# Mutational analysis of a nanobody designed against an Rrf2 family regulator

The target is an Rrf2 family transcriptional regulator from the Patescibacteria group.

Target sequence: MKEILKISSKTHHAVMMVSFLAGYKAKSATPTTLISKYLKLSQRYLEQVAKQLKKAGIIESYRGSAGGYRLKKKNVSMLDIIEAIEGPIKILHCVGGACNIRHKCPSKDIWPKMQKEITKSLSKIKIV

Starting nanobody, numbered sequentially along the chain: EVQLVESGGGLVQPGGSLRLSCAASGGTSSRILWGWFRQAPGKEREFVAAIIVEDGHTAYADSVKGRFTISADNSKNTAYLQMNSLKPEDTAVYYCAKITTPFSVDWGQGTLVTVSS

The two are predicted to dock like this:
């Protein structure tokens, strides 16, 4: 079985973490130990996922003996999470980059349009 | 539809105790998390306690550790919060939440707890 479009395990876990935090609707931190136990992820791995989400401005961390995380961004889409974990979506290396034969390329318009529609669709899927 | 009903709130003197209950109608899952949250007037909603029914794992906010105990009775689809050694700072509307997946959270309407002499 071949998978044309496959999100990483890390992106899947990031979606789960953001969804879990959104459901709590608390402004105080949700303890890291609770998140890790419920999602069945090690605390170390959860912290790696959280680091990328923090860098993207989606969540913020709380200091203290309990530690924890809360949502920072009010509206979070599937696109936001994918880009936080995987980087910008790029279907083909020449889309949005340098292309030596772009004017002469028989498919020059297809891939940028496809990439645009994919990113548009993912931005409409709200996680928060 | 899952509906949650909190009960057990009221007025209590400092040092007293209360037991909150949260009963859910419907909803089944292999992995249930119950949570208690509170919101004092003019303050943001904050985490109080949680229990994962499957393995009994509990977590508490530092401010309530040693004083509050969360429990659940899965046969009654109910969670409890035993609150001992209550302080004026514990005055808030207490909300229960039932989480069956990271994507599915049900909330109660809240019960007021007032700790005052």
């Amino acid at each position: 079985m071949k998978e044309i479009l496959k999100i990483s395990s890390k992106t899947h876990h990031a979606v789960m973490m953001v969804s879990f935090l959104a459901g709590y609707k608390a402004k105080s931190a949700t303890p890291t130990t609770l998140i890790s136990k419920y999602l069945k992820l090690s605390q170390r791995y959860l912290e790696q996922v959280a680091k990328q989400l923090k860098k993207a401005g989606i969540i913020e961390s709380y200091r203290g003996s309990a530690g924890g995380y809360r949502l920072k961004k009010k509206n979070v889409s599937m696109l936001d999470i994918i880009e936080a974990i995987e980087g910008p979506i790029k279907i083909l290396h020449c889309v949005g980059g340098a292309c030596n034969i772009r004017h002469k390329c028989p498919s020059k318009d297809i891939w940028p349009k496809m990439q645009k529609e994919i990113t548009k669709s993912l931005s409409k899927i709200k996680i928060v | 539809e899952v509906q949650l009903v909190e009960s057990g709130g009221g007025l209590v003197q400092p040092g007293g105790s209360l037991r909150l209950s949260c009963a859910a109608s419907g909803g089944t899952s292999s992995r249930i998390l119950w949570g208690w949250f509170r919101q004092a007037p003019g303050k943001e909603r904050e985490f109080v306690a949680a229990i994962i029914v499957e393995d009994g794992h509990t977590a508490y906010a530092d401010s309530v550790k040693g004083r509050f105990t969360i429990s659940a009775d899965n046969s009654k689809n109910t969670a409890y919060l035993q609150m001992n050694s209550l302080k004026p700072e514990d005055t808030a509307v207490y909300y229960c939440a039932k989480i069956t997946t990271p994507f599915s959270v049900d909330w109660g309407q809240g019960t007021l707890v007032t700790v005052s002499s």

All structures and effects on binding described here come from computational prediction, and none has been measured.

## 1. Thr101→Asn

Thr101, in the binder's CDR3, only grazes target Tyr38. With asparagine in its place, computed binding is essentially unchanged, and the starting design is retained. The backbone of Asn101 forms a hydrogen bond to Tyr38, but this brings no evident benefit.

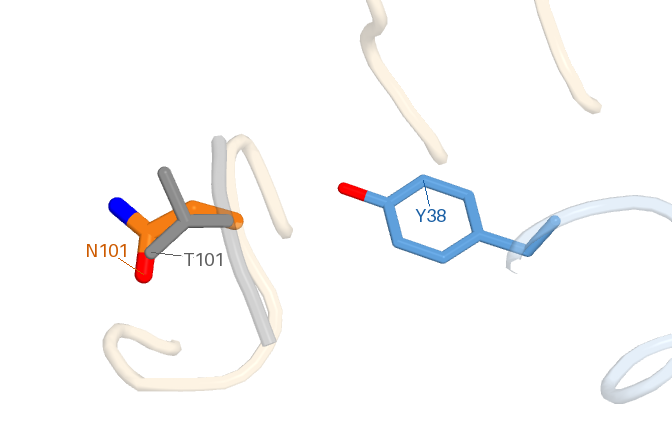
Thr101→Asn beside target Tyr38, with the old side chain in gray, the new one in orange and the target in blue. Each close-up shows one of several predicted models, with close polar atoms joined by dashes; the description keeps to bonds found in a majority of the models.

## 2. Glu54→Tyr + Phe103→His

Glu54 in CDR2 forms a salt bridge with target Lys40, while Phe103 in CDR3 rests against target Val15 and Ser19. The variant ranks far worse than the starting design and is discarded. It cannot be placed reliably on the target, so its contacts are unknown. Losing the charge pair or making a hydrophobic contact more polar could be responsible, but this variant cannot separate the two.

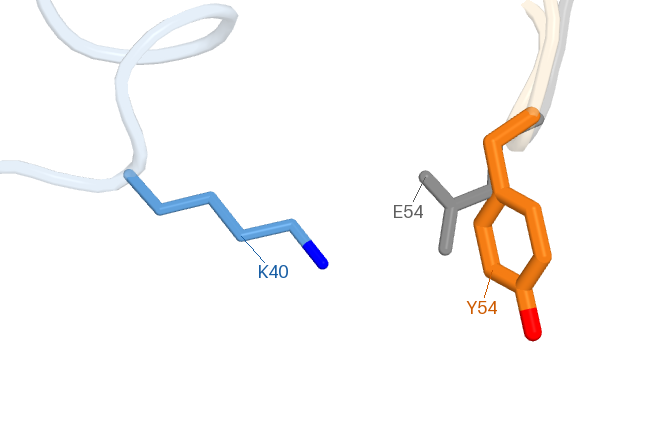
Glu54→Tyr near target Lys40, with the variant superimposed on the earlier design's pose.

## 3. His57→Phe + Ile99→Thr

His57 in CDR2 contacts target Lys37, and Ile99 in CDR3 lies against target Tyr24 and Tyr38. Together the mutations are predicted to improve binding, and the variant becomes the best design so far.

Phe57 keeps the Lys37 contact and extends to target Thr33 and Leu34. Thr99 touches only Tyr38, and binder Leu33 loses contact with target Leu34. Broader coverage of this helix by the phenyl ring may outweigh those losses, although neither mutation is tested alone here.

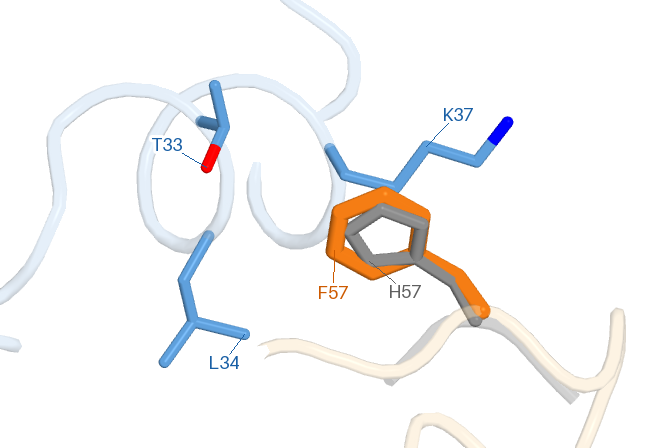
His57→Phe with target Thr33, Leu34 and Lys37.

## 4. Leu33→Lys

Leu33 in CDR1 sits against the aromatic target residues Phe20 and Tyr38. Computed binding goes down sharply with lysine, so leucine stays. Lys33 still reaches Tyr38 but no longer meets Phe20. The likely cost is that of bringing a charged group, which prefers water, into a hydrophobic patch while also giving up packing.

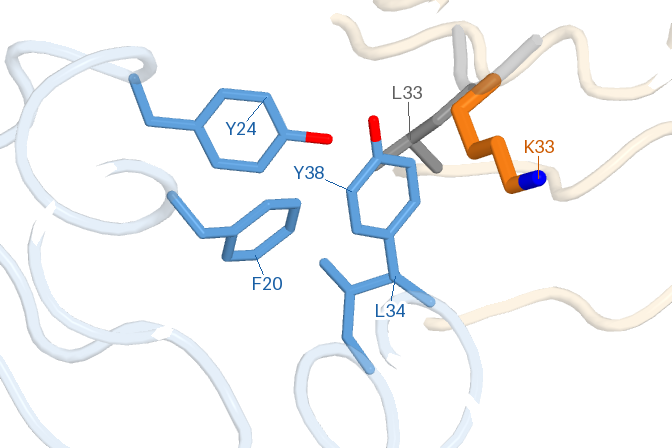
Leu33→Lys among target Phe20, Tyr24, Leu34 and Tyr38.

## 5. Ala50→Tyr

The small CDR2 residue Ala50 touches target Leu34. The tyrosine variant is expected to be a weaker binder than the best design so far and is not kept.

Tyr50 reaches target Tyr24, Thr30 and Pro31 as well as Leu34. Tyr24 also gains a contact with binder Leu33 and a hydrogen bond with binder Thr99, but framework Phe47 loses its hold on Leu34. The large ring may disturb an already close fit, which would explain why added contacts do not help.

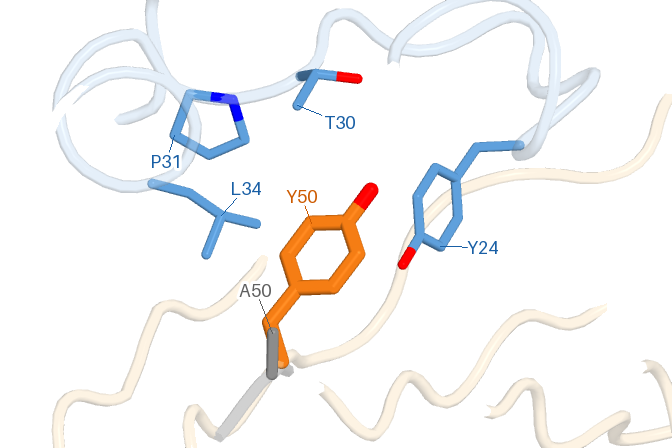
Ala50→Tyr with target Tyr24, Thr30, Pro31 and Leu34.

## 6. Thr101→Asn + Pro102→Val

In CDR3, Thr101 makes marginal contact with target Tyr38, and Pro102 nestles among target Met16, Phe20, Tyr38 and Leu39. Computed binding goes up, and both mutations are carried forward.

Asn101 remains peripheral, while Val102 lies against target Ser19 and Phe20. Binder Thr100 loses its backbone hydrogen bond to Tyr38, and binder Phe103 leaves target Val15. Because Thr101→Asn alone is neutral in the starting design, valine is the likelier contributor, though a joint effect is possible. The contacts do not explain the gain; removing proline's backbone constraint may let the loop settle more comfortably.

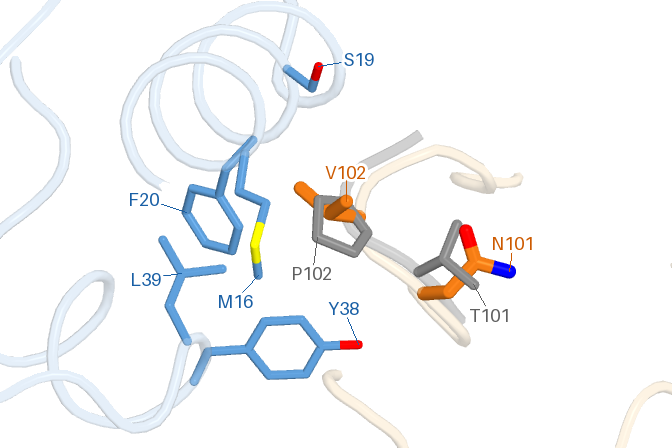
Thr101→Asn + Pro102→Val with target Met16, Ser19, Phe20, Tyr38 and Leu39.

## 7. Phe57→Gln

Phe57, introduced into CDR2 in variant 3, covers target Thr33, Leu34 and Lys37. Glutamine is predicted to impair binding severely, and phenylalanine is retained. Gln57 keeps only the Lys37 contact, and a new contact between binder Ala59 and Leu34 does not compensate. Histidine likewise reaches only Lys37, which suggests that this helical surface is better served by a large nonpolar ring than by a polar side chain.

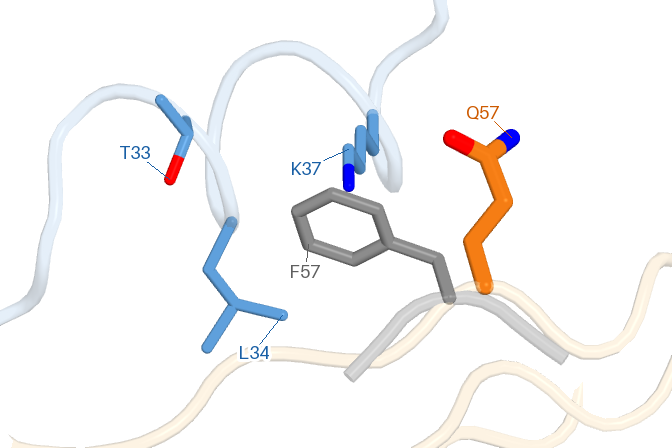
Phe57→Gln beside target Thr33, Leu34 and Lys37.

## 8. Glu54→Arg

In the best design so far, Glu54 of CDR2 only brushes target Lys40. Reversing its charge leaves the ranking about the same, and the mutation is not adopted. Arg54 has no consistent partner on the target, while binder Phe103 regains target Val15. Position 54 seems exposed enough for an arginine to avoid the nearby lysine.

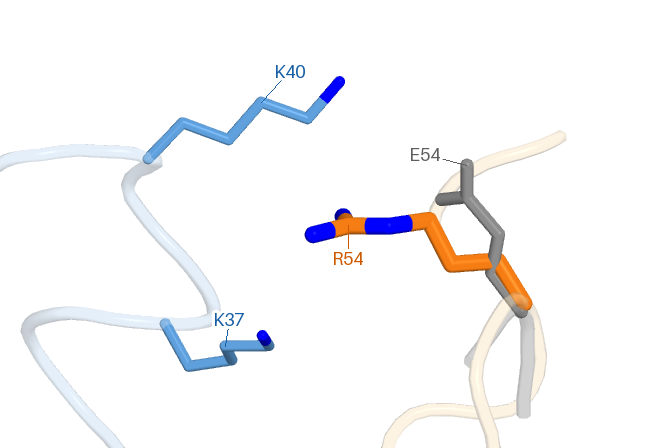
Glu54→Arg with target Lys37 and Lys40.

## 9. Arg31→Glu

Arg31 in CDR1 hydrogen-bonds to the backbone of target Lys37 and Tyr38 and lies along Tyr38 and Lys40, close to the latter's positive charge. The glutamate variant is predicted to bind about equally well, so arginine remains. Glu31 replaces these interactions with a salt bridge to Lys40. Turning repulsion into attraction plausibly offsets the lost hydrogen bonds and packing.

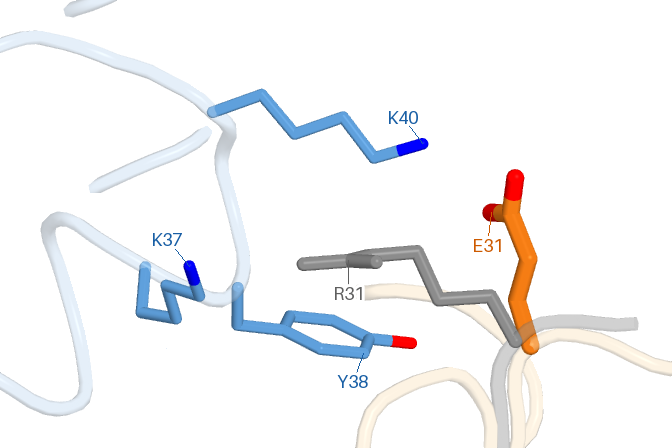
Arg31→Glu with target Lys37, Tyr38 and Lys40.

## 10. Asp55→Gln

Asp55 in CDR2 lies just within reach of target Lys37. With glutamine, the design is predicted to bind more weakly, and the mutation is dropped. Gln55 forms a hydrogen bond to the backbone of Lys37 but carries no charge. Electrostatic attraction acts beyond direct contact, so an acid near this lysine may be worth more than the new bond.

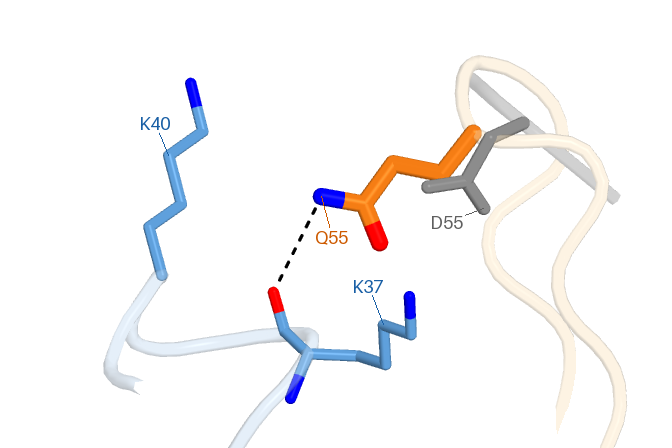
Asp55→Gln near target Lys37 and Lys40.

## 11. Thr99→Arg

Thr99 in CDR3 contacts only target Tyr38. The arginine variant is predicted to bind more tightly and becomes the best design so far.

Arg99 runs along target Phe20, Tyr24 and Tyr38 and hydrogen-bonds to the backbone of Phe20. Binder Leu33 recovers target Leu34 and binder Val105 gains Tyr24, while binder Val102 withdraws from target Ser19 and Phe20. Arginine probably suits this site because its long chain and flat guanidinium group can lie against aromatic rings while reaching a backbone carbonyl. Neither isoleucine nor threonine makes that combination of contacts.

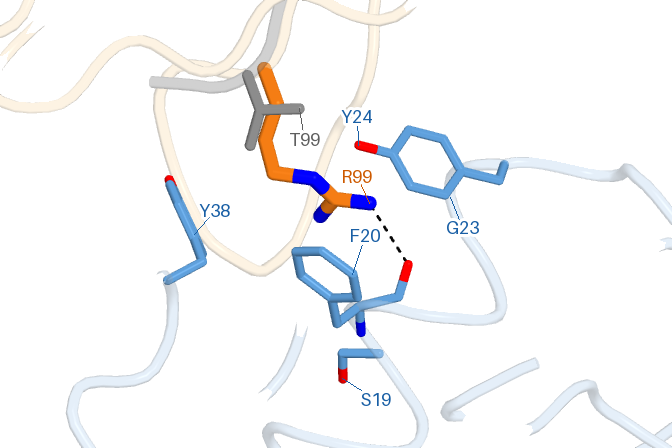
Thr99→Arg with target Ser19, Phe20, Gly23, Tyr24 and Tyr38.

## 12. Ile52→Leu

Ile52 in CDR2 rests on target Leu34, Lys37 and Tyr38. Computed binding holds steady with its isomer leucine, and isoleucine is kept. Leu52 retains Lys37 and Tyr38 but loses Leu34, while binder Val102 regains target Phe20. The site appears to tolerate different branching when size and hydrophobicity are conserved.

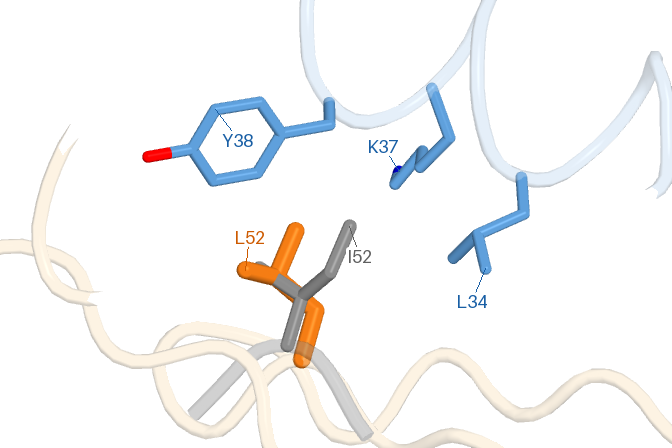
Ile52→Leu beside target Leu34, Lys37 and Tyr38.

## 13. Arg31→Tyr + Val105→Ile

Arg31 in CDR1 hydrogen-bonds to the target backbone at Lys37 and Tyr38, and Val105 in CDR3 sits against target Gly23 and Tyr24. The variant ranks worse than the best design so far and is set aside.

Tyr31 preserves arginine's packing with target Tyr38 and Lys40 and the bond to Lys37, but not the bond to Tyr38. Ile105 has the same partners as valine, and binder Leu33 loses target Leu34. Unlike glutamate, tyrosine offers no salt bridge in exchange for lost hydrogen bonding, though extra bulk at position 105 could equally be the cause.

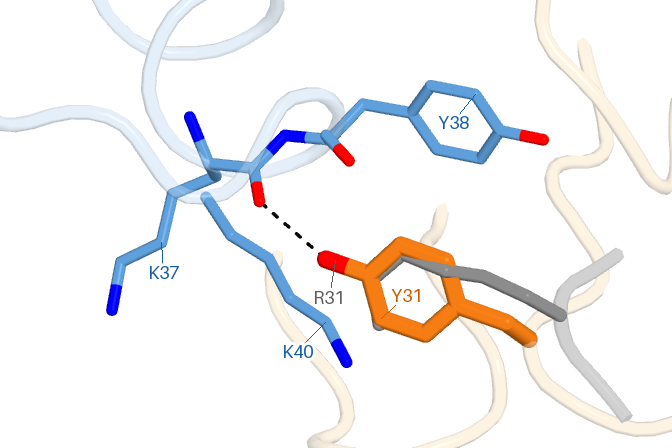
Arg31→Tyr with target Lys37, Tyr38 and Lys40.

## 14. Ala59→Phe + Ala97→Asp

Ala59 in CDR2 and Ala97 in CDR3 make only glancing contact with target Leu34 and Tyr24, respectively. The variant is expected to be a much weaker binder, and neither mutation is kept.

Phe59 reaches target Pro31 and Thr33, while Asp97 stays at the fringe of Tyr24. Binder Val102 gains target Phe20, but binder Leu33 parts from Leu34 and binder Val105 from Tyr24. A salt bridge that binder Asp55 makes with target Lys37 in the best design so far also disappears. The ring may displace neighboring contacts, or the aspartate may be partly buried without a partner; the effects cannot be separated.

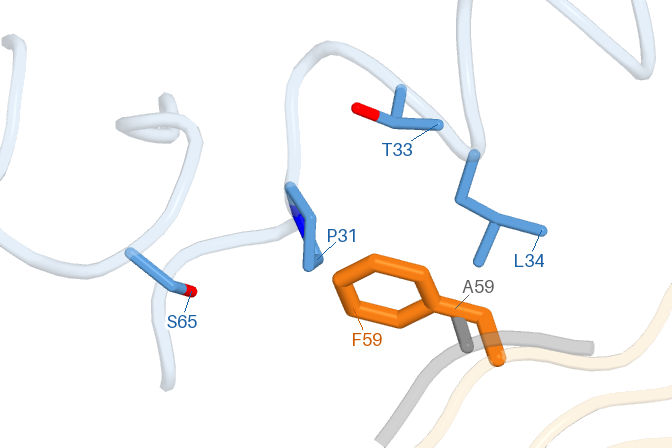
Ala59→Phe with target Pro31, Thr33, Leu34 and Ser65.

## 15. Glu54→Trp

Glu54 in CDR2 still makes only slight contact with target Lys40. Tryptophan produces no clear change in computed binding and is not adopted. Trp54 lies against target Tyr38 and Lys40, and the backbone of binder Arg31 gains a hydrogen bond to Tyr38. Binder Val102 adds packing and a backbone hydrogen bond with target Phe20. However, the salt bridge from binder Asp55 to target Lys37 is lost, which may cancel these gains.

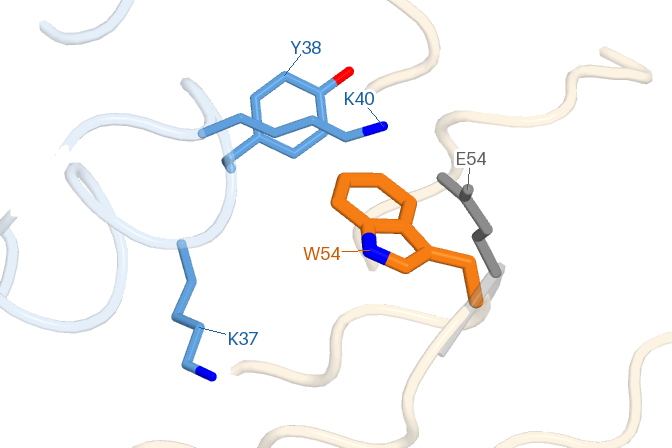
Glu54→Trp beside target Lys37, Tyr38 and Lys40.

## 16. Glu54→Tyr

The same CDR2 glutamate, at the edge of target Lys40, now becomes tyrosine. The variant ranks about level with the best design so far, which is retained.

Tyr54 makes no persistent target contact. Elsewhere, hydrogen bonds appear between the binder's Arg31 backbone and target Tyr38 and between binder Asp62 and the target's Ser65 backbone, and binder Val102 meets target Phe20. Tolerance of tyrosine here points to Phe103→His as the likelier cause of the drop in variant 2, although the backgrounds differ.

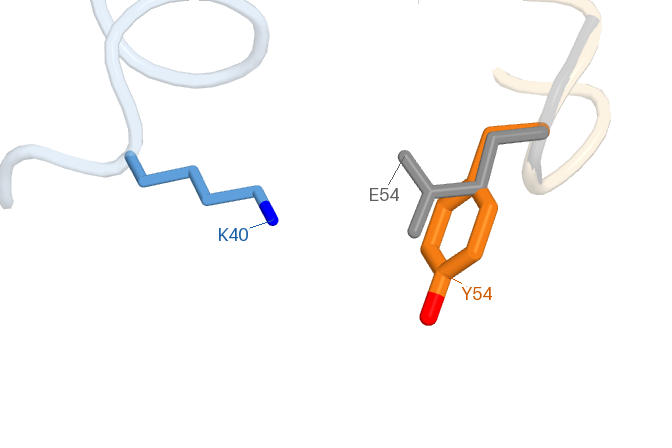
Glu54→Tyr with target Lys40.

## The resulting design and the target's preferences

The best design overall is variant 11, which differs from the start by His57→Phe + Ile99→Arg + Thr101→Asn + Pro102→Val. It ranks far better than the starting nanobody, and its interface is predicted with confidence.

Final sequence: EVQLVESGGGLVQPGGSLRLSCAASGGTSSRILWGWFRQAPGKEREFVAAIIVEDGFTAYADSVKGRFTISADNSKNTAYLQMNSLKPEDTAVYYCAKRTNVFSVDWGQGTLVTVSS

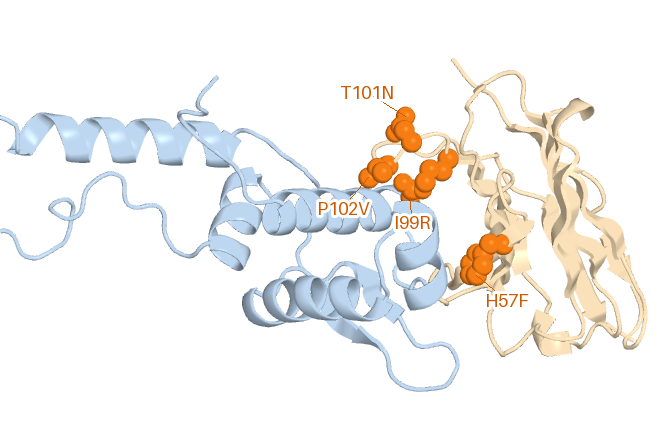
The final complex, with the target in pale blue, the binder in pale orange and the side chains that differ from the start as orange spheres.

The predictions favor a binder that covers the target's Phe20, Tyr24, Leu34 and Tyr38 with well-fitted, largely nonpolar side chains. Single mutations give the clearest support to phenylalanine at binder position 57, leucine at 33 and arginine at 99, where aromatic packing combines with a backbone hydrogen bond. Position 50 favors alanine over tyrosine, and 52 accepts isoleucine or leucine. Valine at 102 and phenylalanine at 103 also appear favorable, on the weaker evidence of paired mutations. Framework Phe37, Phe47 and Trp107 extend the modelled interface, but their preferences are untested.

Near target Lys37 and Lys40, the predictions favor an acid at binder position 55. Position 31 accepts either a hydrogen-bonding arginine or a salt-bridging glutamate, and 54 tolerates acidic, basic and aromatic residues without clear gain.

Computed binding suffers with lysine at binder position 33, a polar amide at 57, a bulky ring at 50 or loss of the charge at 55. The pairs Glu54→Tyr + Phe103→His, Arg31→Tyr + Val105→Ile and Ala59→Phe + Ala97→Asp are also disfavored. On this target, the predictions tend to reward new contacts that leave the existing hydrophobic fit and charge pairing largely intact.